The target is a bacterial cupin domain protein.

Target sequence (residues written without a prefix): MHECQDGNWLDVQGLGERLPKELFETICKGSKGFRLERIVSEGQASPEGFWYEQEQAEWVMIVQGEAGLLFADADQERVMRAGDYVYIEPCRRHRVTWTSPTEKTIWLAIFFDT

Starting antibody Fv (heavy chain H: and light chain L:, each numbered sequentially): VH: EVQLVESGGGLVQPGRSLKLSCLASGSDFDRLSFKWIRQAPGKGLEWVASIFGKRGKTYYADTVKGRFTISRDNARNTLYLQMTSLRSEDTALYYCAAKDLSGPRGALDFWGPGTVVTVSS VL: EIVLTQSPTTMAASPGEKVTLNCLASSSIFMLTWYQQKSGASPKLWIYGDDILASGVPNRFSGSGSGTSYSLAISSMEAEDVATYYCLHGFSASSNTFGAGTKLELK

Co-folded model of the target and the binder:
């Protein structure tokens, strides 16, 4: 059980009323490269000029809250709300342009090989 | 555990070429992304080039762009750095460093002992 | 392009003393890493994700910071902590910036 944890995806107890930086938690990790992360944001965004570019494919959903997601190869950001999900192809450059400053945004991210 | 061993360093004259190798063992090579990091004598660490895992997408520091080529031979579990038009400022210990795809975000988990390149008349 | 400025350049500390090493970024960054390099050895991953200790790193070490200001701290200096410490911003594939290092010595 060292690689996967039970819990409540919406639990923000102990994080306080204001989250000073994003929380990244590995919830489940498989021996073949699978990784499940819980991410909590509250107003944080990708720094200017910063782009994510990772080898693994990512499937990401907003469970609660709101965010903007921008792909380098797209004209416009995608506004994501609770229940929205996106597949991010391997090596596709993207950034989080904003997250709600007035509530905690909770992400579910799955990383895997294709 | 991943082990990395660099080779191919040596003394060369300015303007000449040299090819470095880094042999990886102890993990699935296809799951590793690599960087070449160099360290001039008495100086700090400097990123040179990166290559992503199986897809092999490459990136270069401005100081080496157009002169150095990073590549990988997945069948031989070997990373390469082809260096051309060498300059005295390229004199350094060259490290091969790697990240497993499932490893910590933004971290280089594994480092070789390095190979010395000296560019001198 | 991002410049990482580490301070102090050199620091000496007695056994048991608290140590703080600083890394200042020229603009806001994300997920800073720290490497320890002992004389004659390859660098080792020490702290990642700003504040997560790598495997085998003693609990006396900690990382902190956000935005442009980051720190590595040692709650109680030990002789084995003598090394040069480098911060790195290398999370983006196209951005790979090391600080110049802080050399930590035993007083």
């Amino acid at each position: 059980m060292h690689e996967c944890q039970d819990g409540n995806w919406l639990d923000v107890q102990g994080l306080g009323e204001r989250l000073p930086k994003e929380l990244f938690e590995t919830i489940c990790k498989g021996s073949k490269g699978f990784r499940l992360e819980r991410i909590v944001s509250e107003g944080q965004a990708s720094p200017e000029g910063f782009w994510y570019e990772q080898e693994q494919a990512e499937w990401v959903m907003i469970v609660q809250g709101e965010a903007g997601l921008l792909f380098a190869d797209a004209d416009q950001e995608r506004v994501m709300r609770a229940g929205d999900y996106v597949y991010i192809e391997p090596c596709r450059r993207h950034r989080v342009t904003w997250t709600s400053p007035t509530e905690k945004t909770i992400w579910l991210a799955i990383f895997f090989d294709t | 555990e991943v082990q990395l061993v660099e080779s191919g360093g040596g003394l060369v004259q300015p303007g000449r070429s040299l090819k470095l190798s880094c042999l990886a063992s102890g993990s699935d090579f296809d799951r590793l992304s690599f960087k070449w990091i160099r360290q001039a004598p008495g100086k700090g660490l400097e990123w040179v080039a990166s290559i992503f895992g199986k897809r092999g997408k490459t990136y270069y520091a401005d100081t080496v762009k157009g002169r150095f080529t990073i590549s990988r031979d997945n069948a031989r579990n070997t990373l390469y750095l082809q260096m051309t038009s060498l300059r005295s400022e390229d004199t350094a210990l060259y490290y091969c460093a790697a990240k497993d795809l499932s490893g910590p975000r933004g971290a280089l988990d594994f480092w070789g002992p390095g190979t010395v390149v000296t560019v001198s008349s | 392009e991002i410049v990482l400025t580490q301070s102090p350049t050199t620091m000496a500390a007695s056994p048991g003393e608290k140590v703080t090493l600083n890394c200042l970024a020229s603009s806001s960054i994300f997920m800073l890493t720290w490497y320890q390099q002992k004389s004659g050895a390859s660098p080792k991953l020490w702290i990642y994700g700003d504040d997560i200790l790598a495997s085998g790193v003693p609990n006396r070490f900690s990382g902190s910071g956000s935005g442009t200001s980051y720190s590595l701290a040692i709650s109680s200096m030990e002789a084995e902590d003598v090394a040069t410490y480098y911060c790195l911003h290398g999370f983006s594939a196209s951005s790979n910036t090391f600080g110049a290092g802080t050399k930590l010595e035993l007083k």

All structures and changes in binding described here are computed predictions, not measurements.

Q: Trial 1 makes H:R55P, H:R105Y, L:I29V and L:F30Y in the starting design. What is the predicted effect?

A: It is about neutral, so the starting design remains the current lead. L:Tyr30 keeps the old phenylalanine's contacts with target Phe24, Pro47, Phe50 and Tyr52, and adds hydrogen bonds to Glu22 and Tyr52. However, H:Pro55 gives up the arginine's contact with Pro90 and hydrogen bond to Thr114, and H:Tyr105 trades a salt bridge with Glu37 for glancing contacts. L:Val29, like the isoleucine, only grazes Pro47. Gains and losses may cancel.

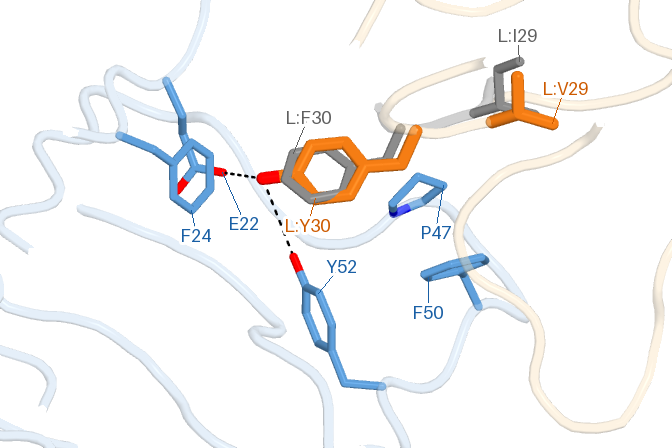
L:F30Y and L:I29V near target Glu22, Phe24, Pro47 and Tyr52, with old side chains gray, new ones orange and target residues blue. Here and below, any dashes link polar atoms that lie close in one sampled model; the text goes by what most predictions agree on, which may be fewer bonds.

Q: Trial 2 pairs H:G53A with H:R105Y. How does the interface respond?

A: The modelled interface improves, and this becomes the current lead. In CDR-H3, H:Arg105 paired with target Glu37 but also sat near the like charge of Arg35. The tyrosine instead lies against Phe50, Tyr52 and Gln54 and hydrogen-bonds to the Glu53 backbone, a setting suited to a ring with a polar tip. In CDR-H2, H:Ala53 makes a backbone hydrogen bond to Glu55, which the glycine hardly reached. H:Arg31 also gains a salt bridge with Asp113, while H:Arg55 loses its contacts. Neither mutation can take sole credit.

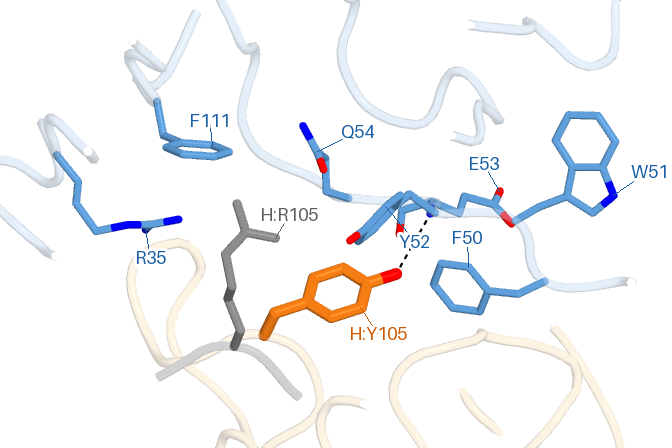
H:R105Y among target Arg35, Phe50, Tyr52, Glu53 and Gln54.

Q: Trial 3 applies H:F52R, H:L101M, L:M31Y and L:D51Y. What happens?

A: Predicted binding is much weaker than for the current lead, which stays. The variant cannot be placed reliably, so only the old contacts offer clues. H:Phe52 covered target Glu53, Glu55 and Cys91, H:Leu101 touched Glu55, L:Met31 met Phe24, and L:Asp51 paired with Lys21. Arginine might seem suited to the glutamates, but it lacks the phenyl ring's nonpolar face, and tyrosine cannot replace a salt bridge. Either could contribute.

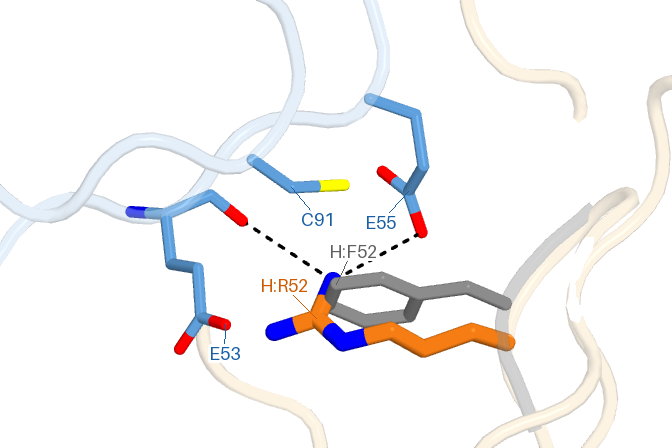
H:F52R beside target Glu53, Glu55 and Cys91.

Q: How does trial 4 fare with H:F52K, H:Y105K, L:I29R and L:F30L?

A: It is predicted to be severely damaging and is discarded. There is no trustworthy model of the new contacts. The mutations remove rings from the Glu53 region and from the target's Pro47, Phe50 and Tyr52 patch, and put a charge at L:29, near Pro47. Flexible, charged side chains may be poor substitutes for broad aromatic surfaces, even on an acidic target.

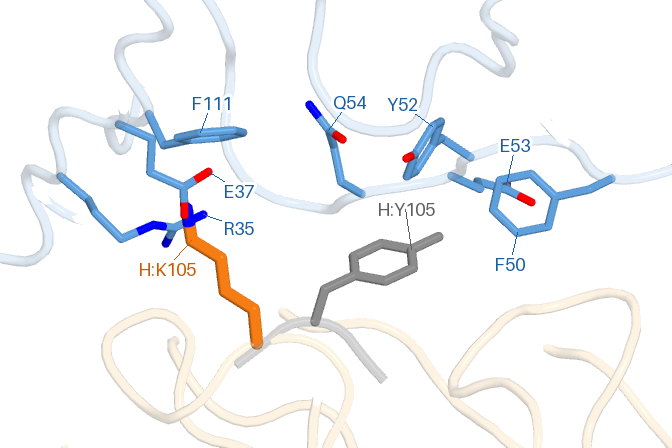
H:Y105K laid onto the earlier design's pose, near target Arg35, Phe50, Tyr52 and Gln54.

Q: What follows from H:K54Y, H:L101I, H:S102R and L:D50S in trial 5?

A: A large predicted loss leaves the current lead in place, and the variant's position on the target is uncertain. H:Lys54 bonded to target Glu55 through its backbone, which tyrosine could in principle also do, and isoleucine is a conservative change at H:101. More suspect are the loss of L:Asp50's salt bridge with Lys21 and a bulky arginine where H:Ser102 sat against Gly33, though neither is tested alone.

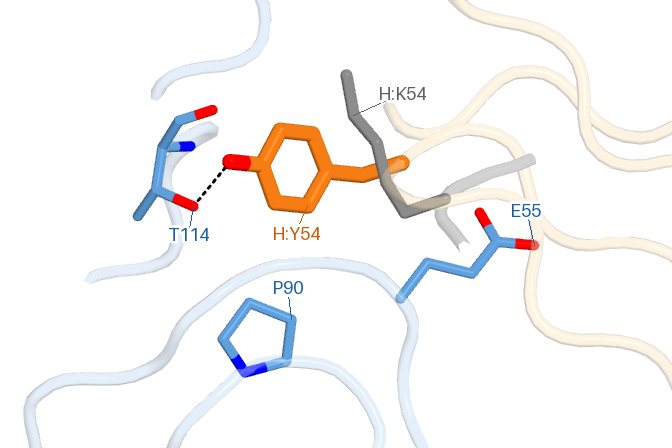
H:K54Y with target Glu55, Pro90 and Thr114.

Q: Trial 6 brings H:F52I, H:Y59Q, H:L101R and L:I29F. What is the outcome?

A: The predicted effect is strongly negative, and nothing is kept. No dependable binding arrangement emerges. The mutations replace both the H:Phe52 ring and the H:Tyr59 side chain that hydrogen-bonded to target Glu53, while enlarging residues beside Glu55 and Pro47. Lost support around Glu53 and crowding are both plausible causes.

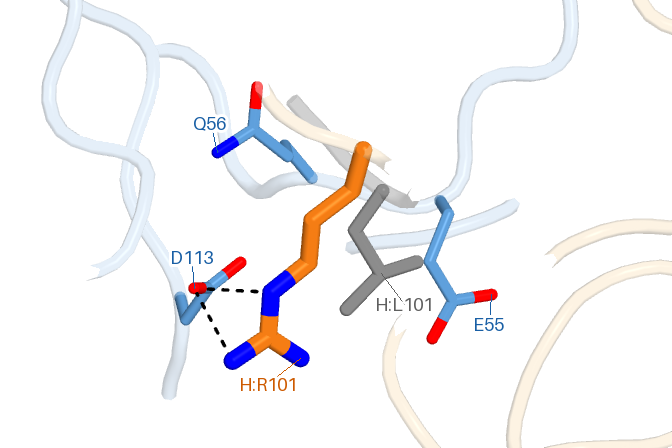
H:L101R near target Glu55, Gln56 and Asp113.

Q: Trial 7 combines H:L101I, L:F30Y, L:I52K and L:A93S. How does it compare with the current lead?

A: Predicted binding is stronger, and all four mutations are carried forward. In CDR-L1, L:Tyr30 hydrogen-bonds to target Glu22 and rests against Phe24, Pro47 and Tyr52, exchanging the phenylalanine's Phe50 contact for Phe24. In CDR-L3, L:Ser93 hydrogen-bonds to Glu53, which alanine only brushed. H:Ile101 keeps the contact with Glu55, and L:Lys52 just reaches Phe24. Hydroxyls make good partners for carboxylates, so the new bonds may explain the gain, although L:F30Y brought no net benefit alongside the other mutations of trial 1.

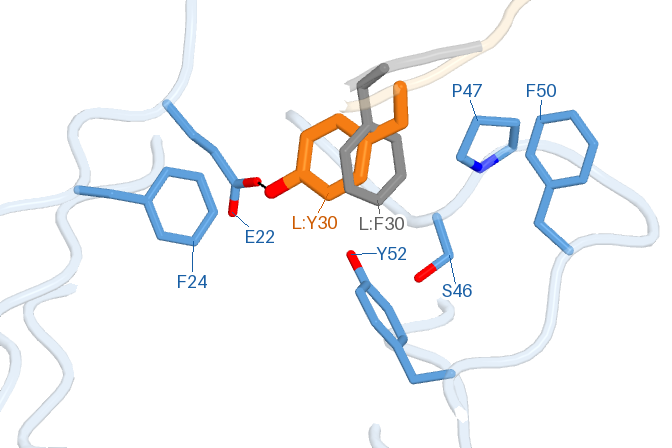
L:F30Y among target Glu22, Phe24, Pro47, Phe50 and Tyr52.

Q: In trial 8 the mutations are H:F52L, H:I101V, H:Y105L and L:S92N. What do they do?

A: The modelled interface deteriorates, so the trial 7 design stays. H:Leu52 retains target Glu55 but loses Glu53 and Cys91. H:Leu105 touches Tyr52 and Gln54, yet cannot make the tyrosine's hydrogen bond to the Glu53 backbone. H:Val101 contacts Glu55 and Gln56, and L:Asn92 remains at the fringe of Trp51. Thinner coverage of Glu53 is a possible cause.

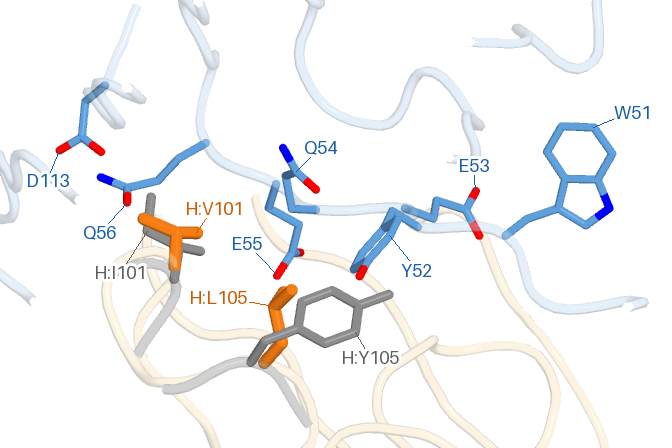
H:Y105L and H:I101V near target Tyr52, Glu53, Gln54, Glu55 and Gln56.

Q: Trial 9 introduces H:F52L, H:K99A, L:Y30F and L:F91G. Where does that leave the design?

A: The set is predicted to be tolerated, with about no change, and the current lead is retained. H:Leu52 again contacts only target Glu55. L:Phe30 loses the Glu22 hydrogen bond but regains Phe50, while L:Gly91 gives up a ring that lay against Phe50 and Tyr52. Neither residue at H:99 makes steady contact. The contacts do not explain why these losses cost so little, but the result cautions against blaming H:F52L alone for trial 8.

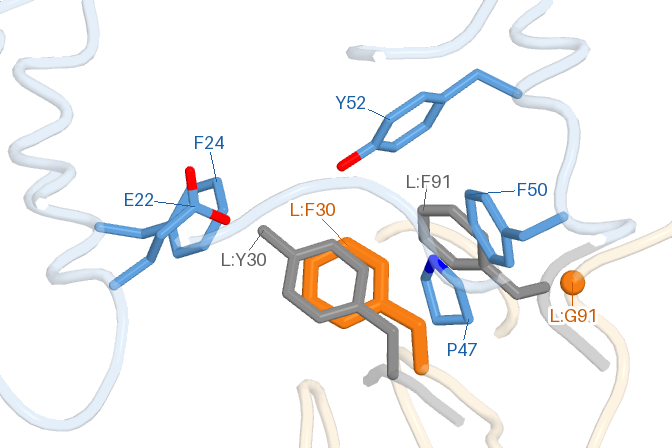
L:Y30F and L:F91G with target Glu22, Phe24, Phe50 and Tyr52.

Q: What is predicted for trial 10, with H:R31G, H:Y105D, L:Y30W and L:K52I?

A: Much weaker predicted binding rules the variant out. H:Gly31 forfeits the salt bridge with target Asp113. H:Asp105 makes no lasting contact where tyrosine engaged Glu53 and Gln54, perhaps because it is short and shares the glutamate's charge. L:Trp30 keeps Pro47 and Tyr52 but loses Glu22 and Phe24, and L:Ile52 also leaves Phe24. H:Arg55 regains Pro90 and Thr114, apparently too little to compensate.

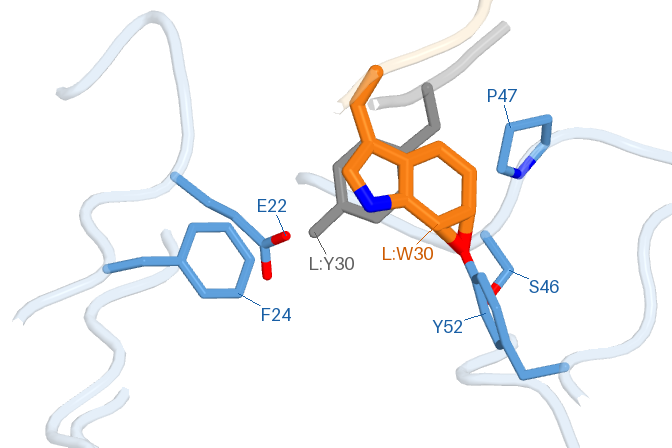
L:Y30W beside target Glu22, Phe24, Pro47 and Tyr52.

Q: Trial 11 makes H:Y59F and L:S92P. What is their effect?

A: The predicted effect is negative, and both are dropped. Without its hydroxyl, H:Phe59 loses the hydrogen bond to target Glu53 and its packing there too. L:Pro92 loses the serine's faint contact with Trp51, and H:Tyr105 also lets go of Glu53. This suggests that polar contacts with Glu53 matter, although the rigid proline could contribute by reshaping CDR-L3.

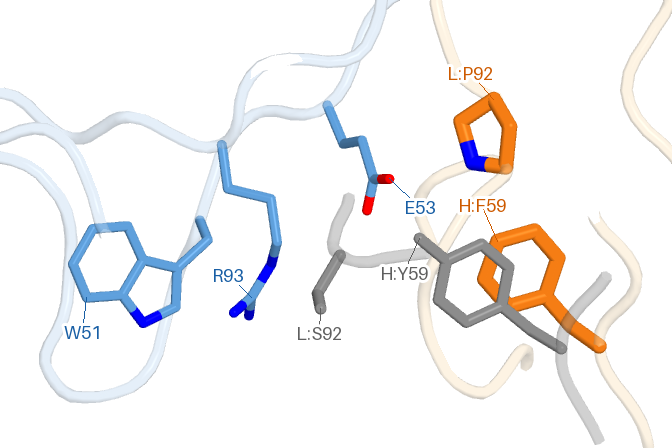
H:Y59F and L:S92P near target Trp51, Glu53 and Arg93.

Q: How do H:F52T and H:S102G play out in trial 12?

A: They bring a predicted loss and are not adopted. The small H:Thr52 reaches target Glu55 but no longer Glu53 or Cys91. H:Gly102 swaps the serine's contact with Gly33 for a backbone hydrogen bond to Arg35. Threonine offers less nonpolar surface than phenylalanine or the leucine tolerated in trial 9, and glycine may loosen CDR-H3, so either could be responsible.

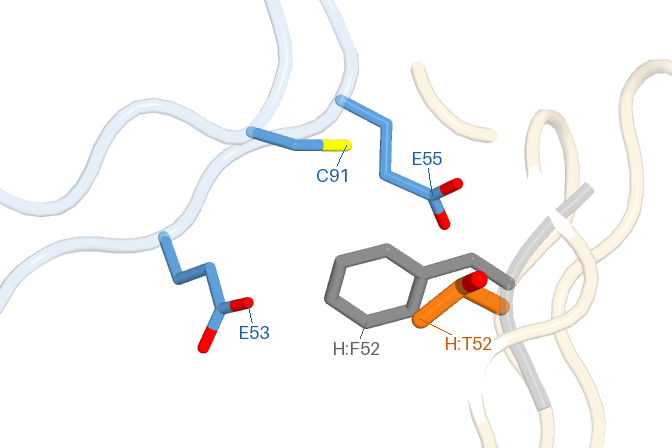
H:F52T with target Glu53, Glu55 and Cys91.

Q: Trial 13 tries H:A53T with L:F91Y. What results?

A: Predicted binding is weaker, leaving the current lead unchanged. H:Thr53 keeps the backbone bond to target Glu55 and adds further hydrogen bonding and packing there. L:Tyr91 keeps Phe50 but loses Tyr52, and H:Tyr105 loses its packing against Glu53. Since glycine was tolerated at L:91, the lost Tyr52 contact is an incomplete explanation. The added bulk may fit poorly, and an extra hydrogen bond does not guarantee a predicted gain.

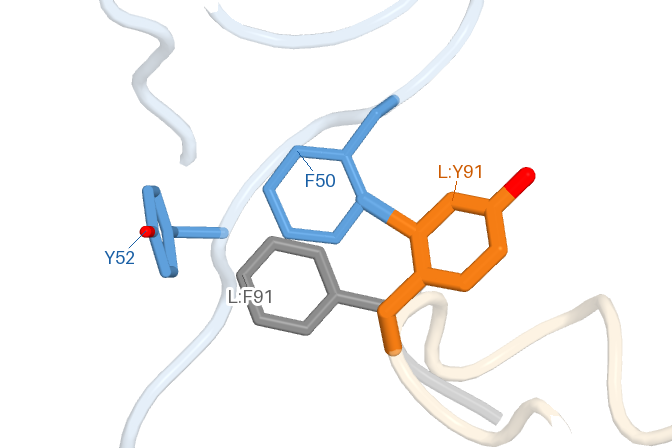
L:F91Y beside target Phe50 and Tyr52.

Q: What comes of H:A53R, L:I29V, L:D50N and L:H89W in trial 14?

A: The modelled interface deteriorates sharply, and the variant is set aside. H:Arg53 forms salt bridges with target Glu55 and Asp113, and L:Trp89 adds Pro47 to the histidine's Phe50 contact, but the antibody shifts on the target. H:Arg31 loses Asp113, H:Phe52 loses Glu53 and H:Ile101 loses Glu55. Neutral L:Asn50 cannot keep the salt bridge with Lys21, and L:Val29 leaves Phe50. The larger side chains may win local contacts at the expense of overall fit.

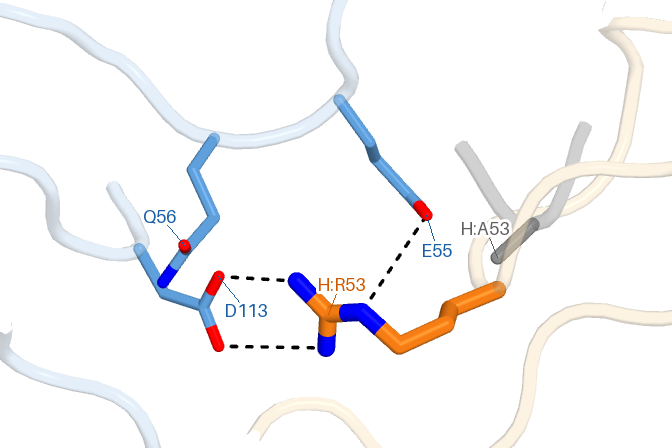
H:A53R near target Glu55, Gln56 and Asp113.

Q: Trial 15 consists of H:F52W and L:M31Q. How does it fare?

A: The pair is predicted to be damaging, so the current lead holds. H:Trp52 touches the same target residues as phenylalanine: Glu53, Glu55 and Cys91. L:Gln31 only skims Phe24, where methionine sat firmly. A polar amide is probably a poorer partner for that ring than methionine's nonpolar chain, though a cost from the larger tryptophan cannot be excluded.

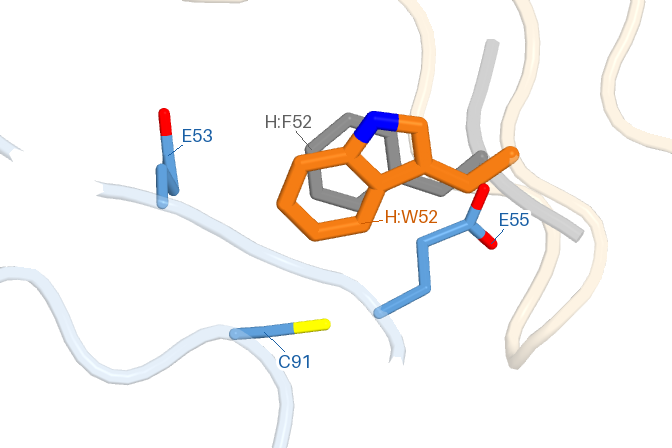
H:F52W against target Glu53, Glu55 and Cys91.

Q: Trial 16 makes H:R55Y, H:P104R, H:G106A and L:S92H. What is the result?

A: These mutations are predicted to be advantageous and give the new current lead. H:Tyr55 lies against target Pro90 and Cys91, where arginine had no steady contact, and neighboring H:Lys54 gains both residues plus a hydrogen bond to Thr114. Unlike the proline, H:Arg104 reaches the target, contacting Phe24 and pairing with Glu37 despite nearby Arg35. L:His92 replaces a marginal serine contact with packing against Tyr52, Glu53 and Gln54 and a hydrogen bond to the Glu53 backbone, largely taking over from H:Tyr105. H:Ala106 makes no steady contact. Broader coverage probably helps, but individual contributions are unresolved.

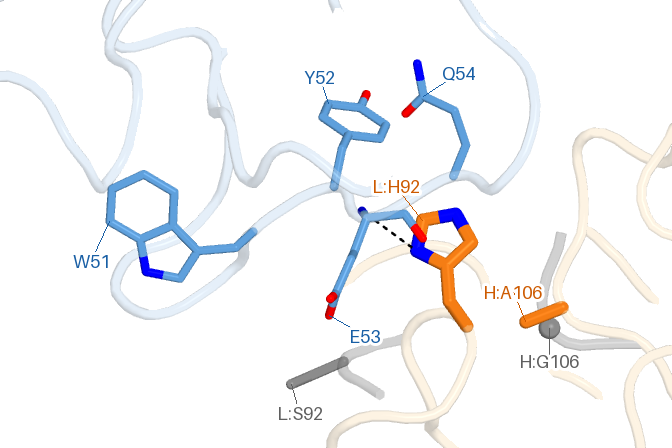
L:S92H and H:G106A near target Trp51, Tyr52, Glu53 and Gln54, with the old binder laid onto the new pose.

Q: What happens in trial 17, with H:F52R, H:A53Q, H:Y105G and L:Y30W?

A: Predicted binding is far weaker, and the current lead stands. The complex cannot be modelled with confidence. H:Tyr105 was by now only brushing target Phe24, so its lost contact seems an unlikely cause. Likelier ones are replacing H:Phe52, enlarging H:Ala53 beside Glu55, and removing the L:Tyr30 hydroxyl that bonded to Glu22 and Tyr52.

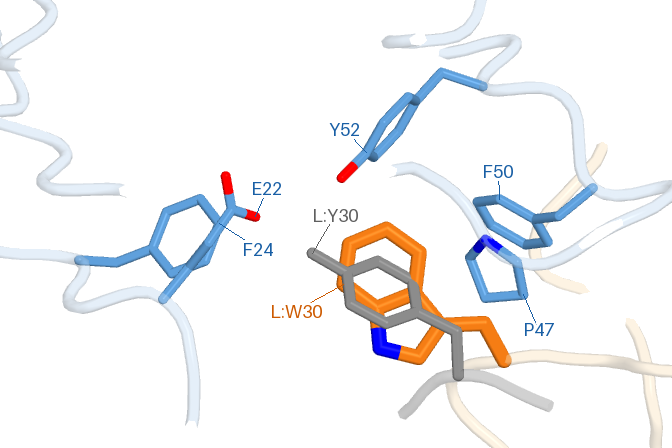
L:Y30W with target Glu22, Pro47, Phe50 and Tyr52.

The best design overall comes from trial 16 and also carries the mutations of trials 2 and 7. Its interface is modelled with confidence, and its predicted binding is much stronger than the starting design's.

Final sequences: VH: EVQLVESGGGLVQPGRSLKLSCLASGSDFDRLSFKWIRQAPGKGLEWVASIFAKYGKTYYADTVKGRFTISRDNARNTLYLQMTSLRSEDTALYYCAAKDISGRYAALDFWGPGTVVTVSS VL: EIVLTQSPTTMAASPGEKVTLNCLASSSIYMLTWYQQKSGASPKLWIYGDDKLASGVPNRFSGSGSGTSYSLAISSMEAEDVATYYCLHGFHSSSNTFGAGTKLELK

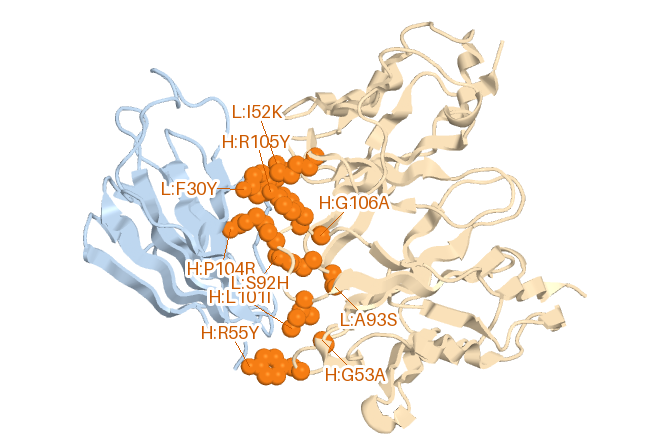
The final complex, with the target pale blue, the binder pale orange and side chains that differ from the start as orange spheres.

The predictions favor a binder that surrounds the target's Glu53 to Glu55 stretch with packing and hydrogen bonds. This comes from phenylalanine at H:52, a small alanine at H:53, the tyrosine hydroxyl at H:59, an aliphatic residue at H:101 and histidine at L:92. They also favor rings against the target's ring-rich patches, with H:Tyr55 at Pro90 and Cys91, and L:Tyr30 or phenylalanine at Pro47, Phe50 and Tyr52. Nonpolar L:Met31 suits Phe24. Charges work in specific pairings: H:Arg31 with Asp113, H:Lys57 with Glu53, H:Arg104 with Glu37 and L:Asp50 with Lys21.

Because mutations came in groups, the cautions are inferences. The predictions argue against charged residues at H:52, anything larger than alanine at H:53, aspartate at H:105 and tryptophan at L:30. They also disfavor removing the H:Tyr59 hydroxyl or the L:Asp50 charge, and adding positive charge simply because the target surface is acidic.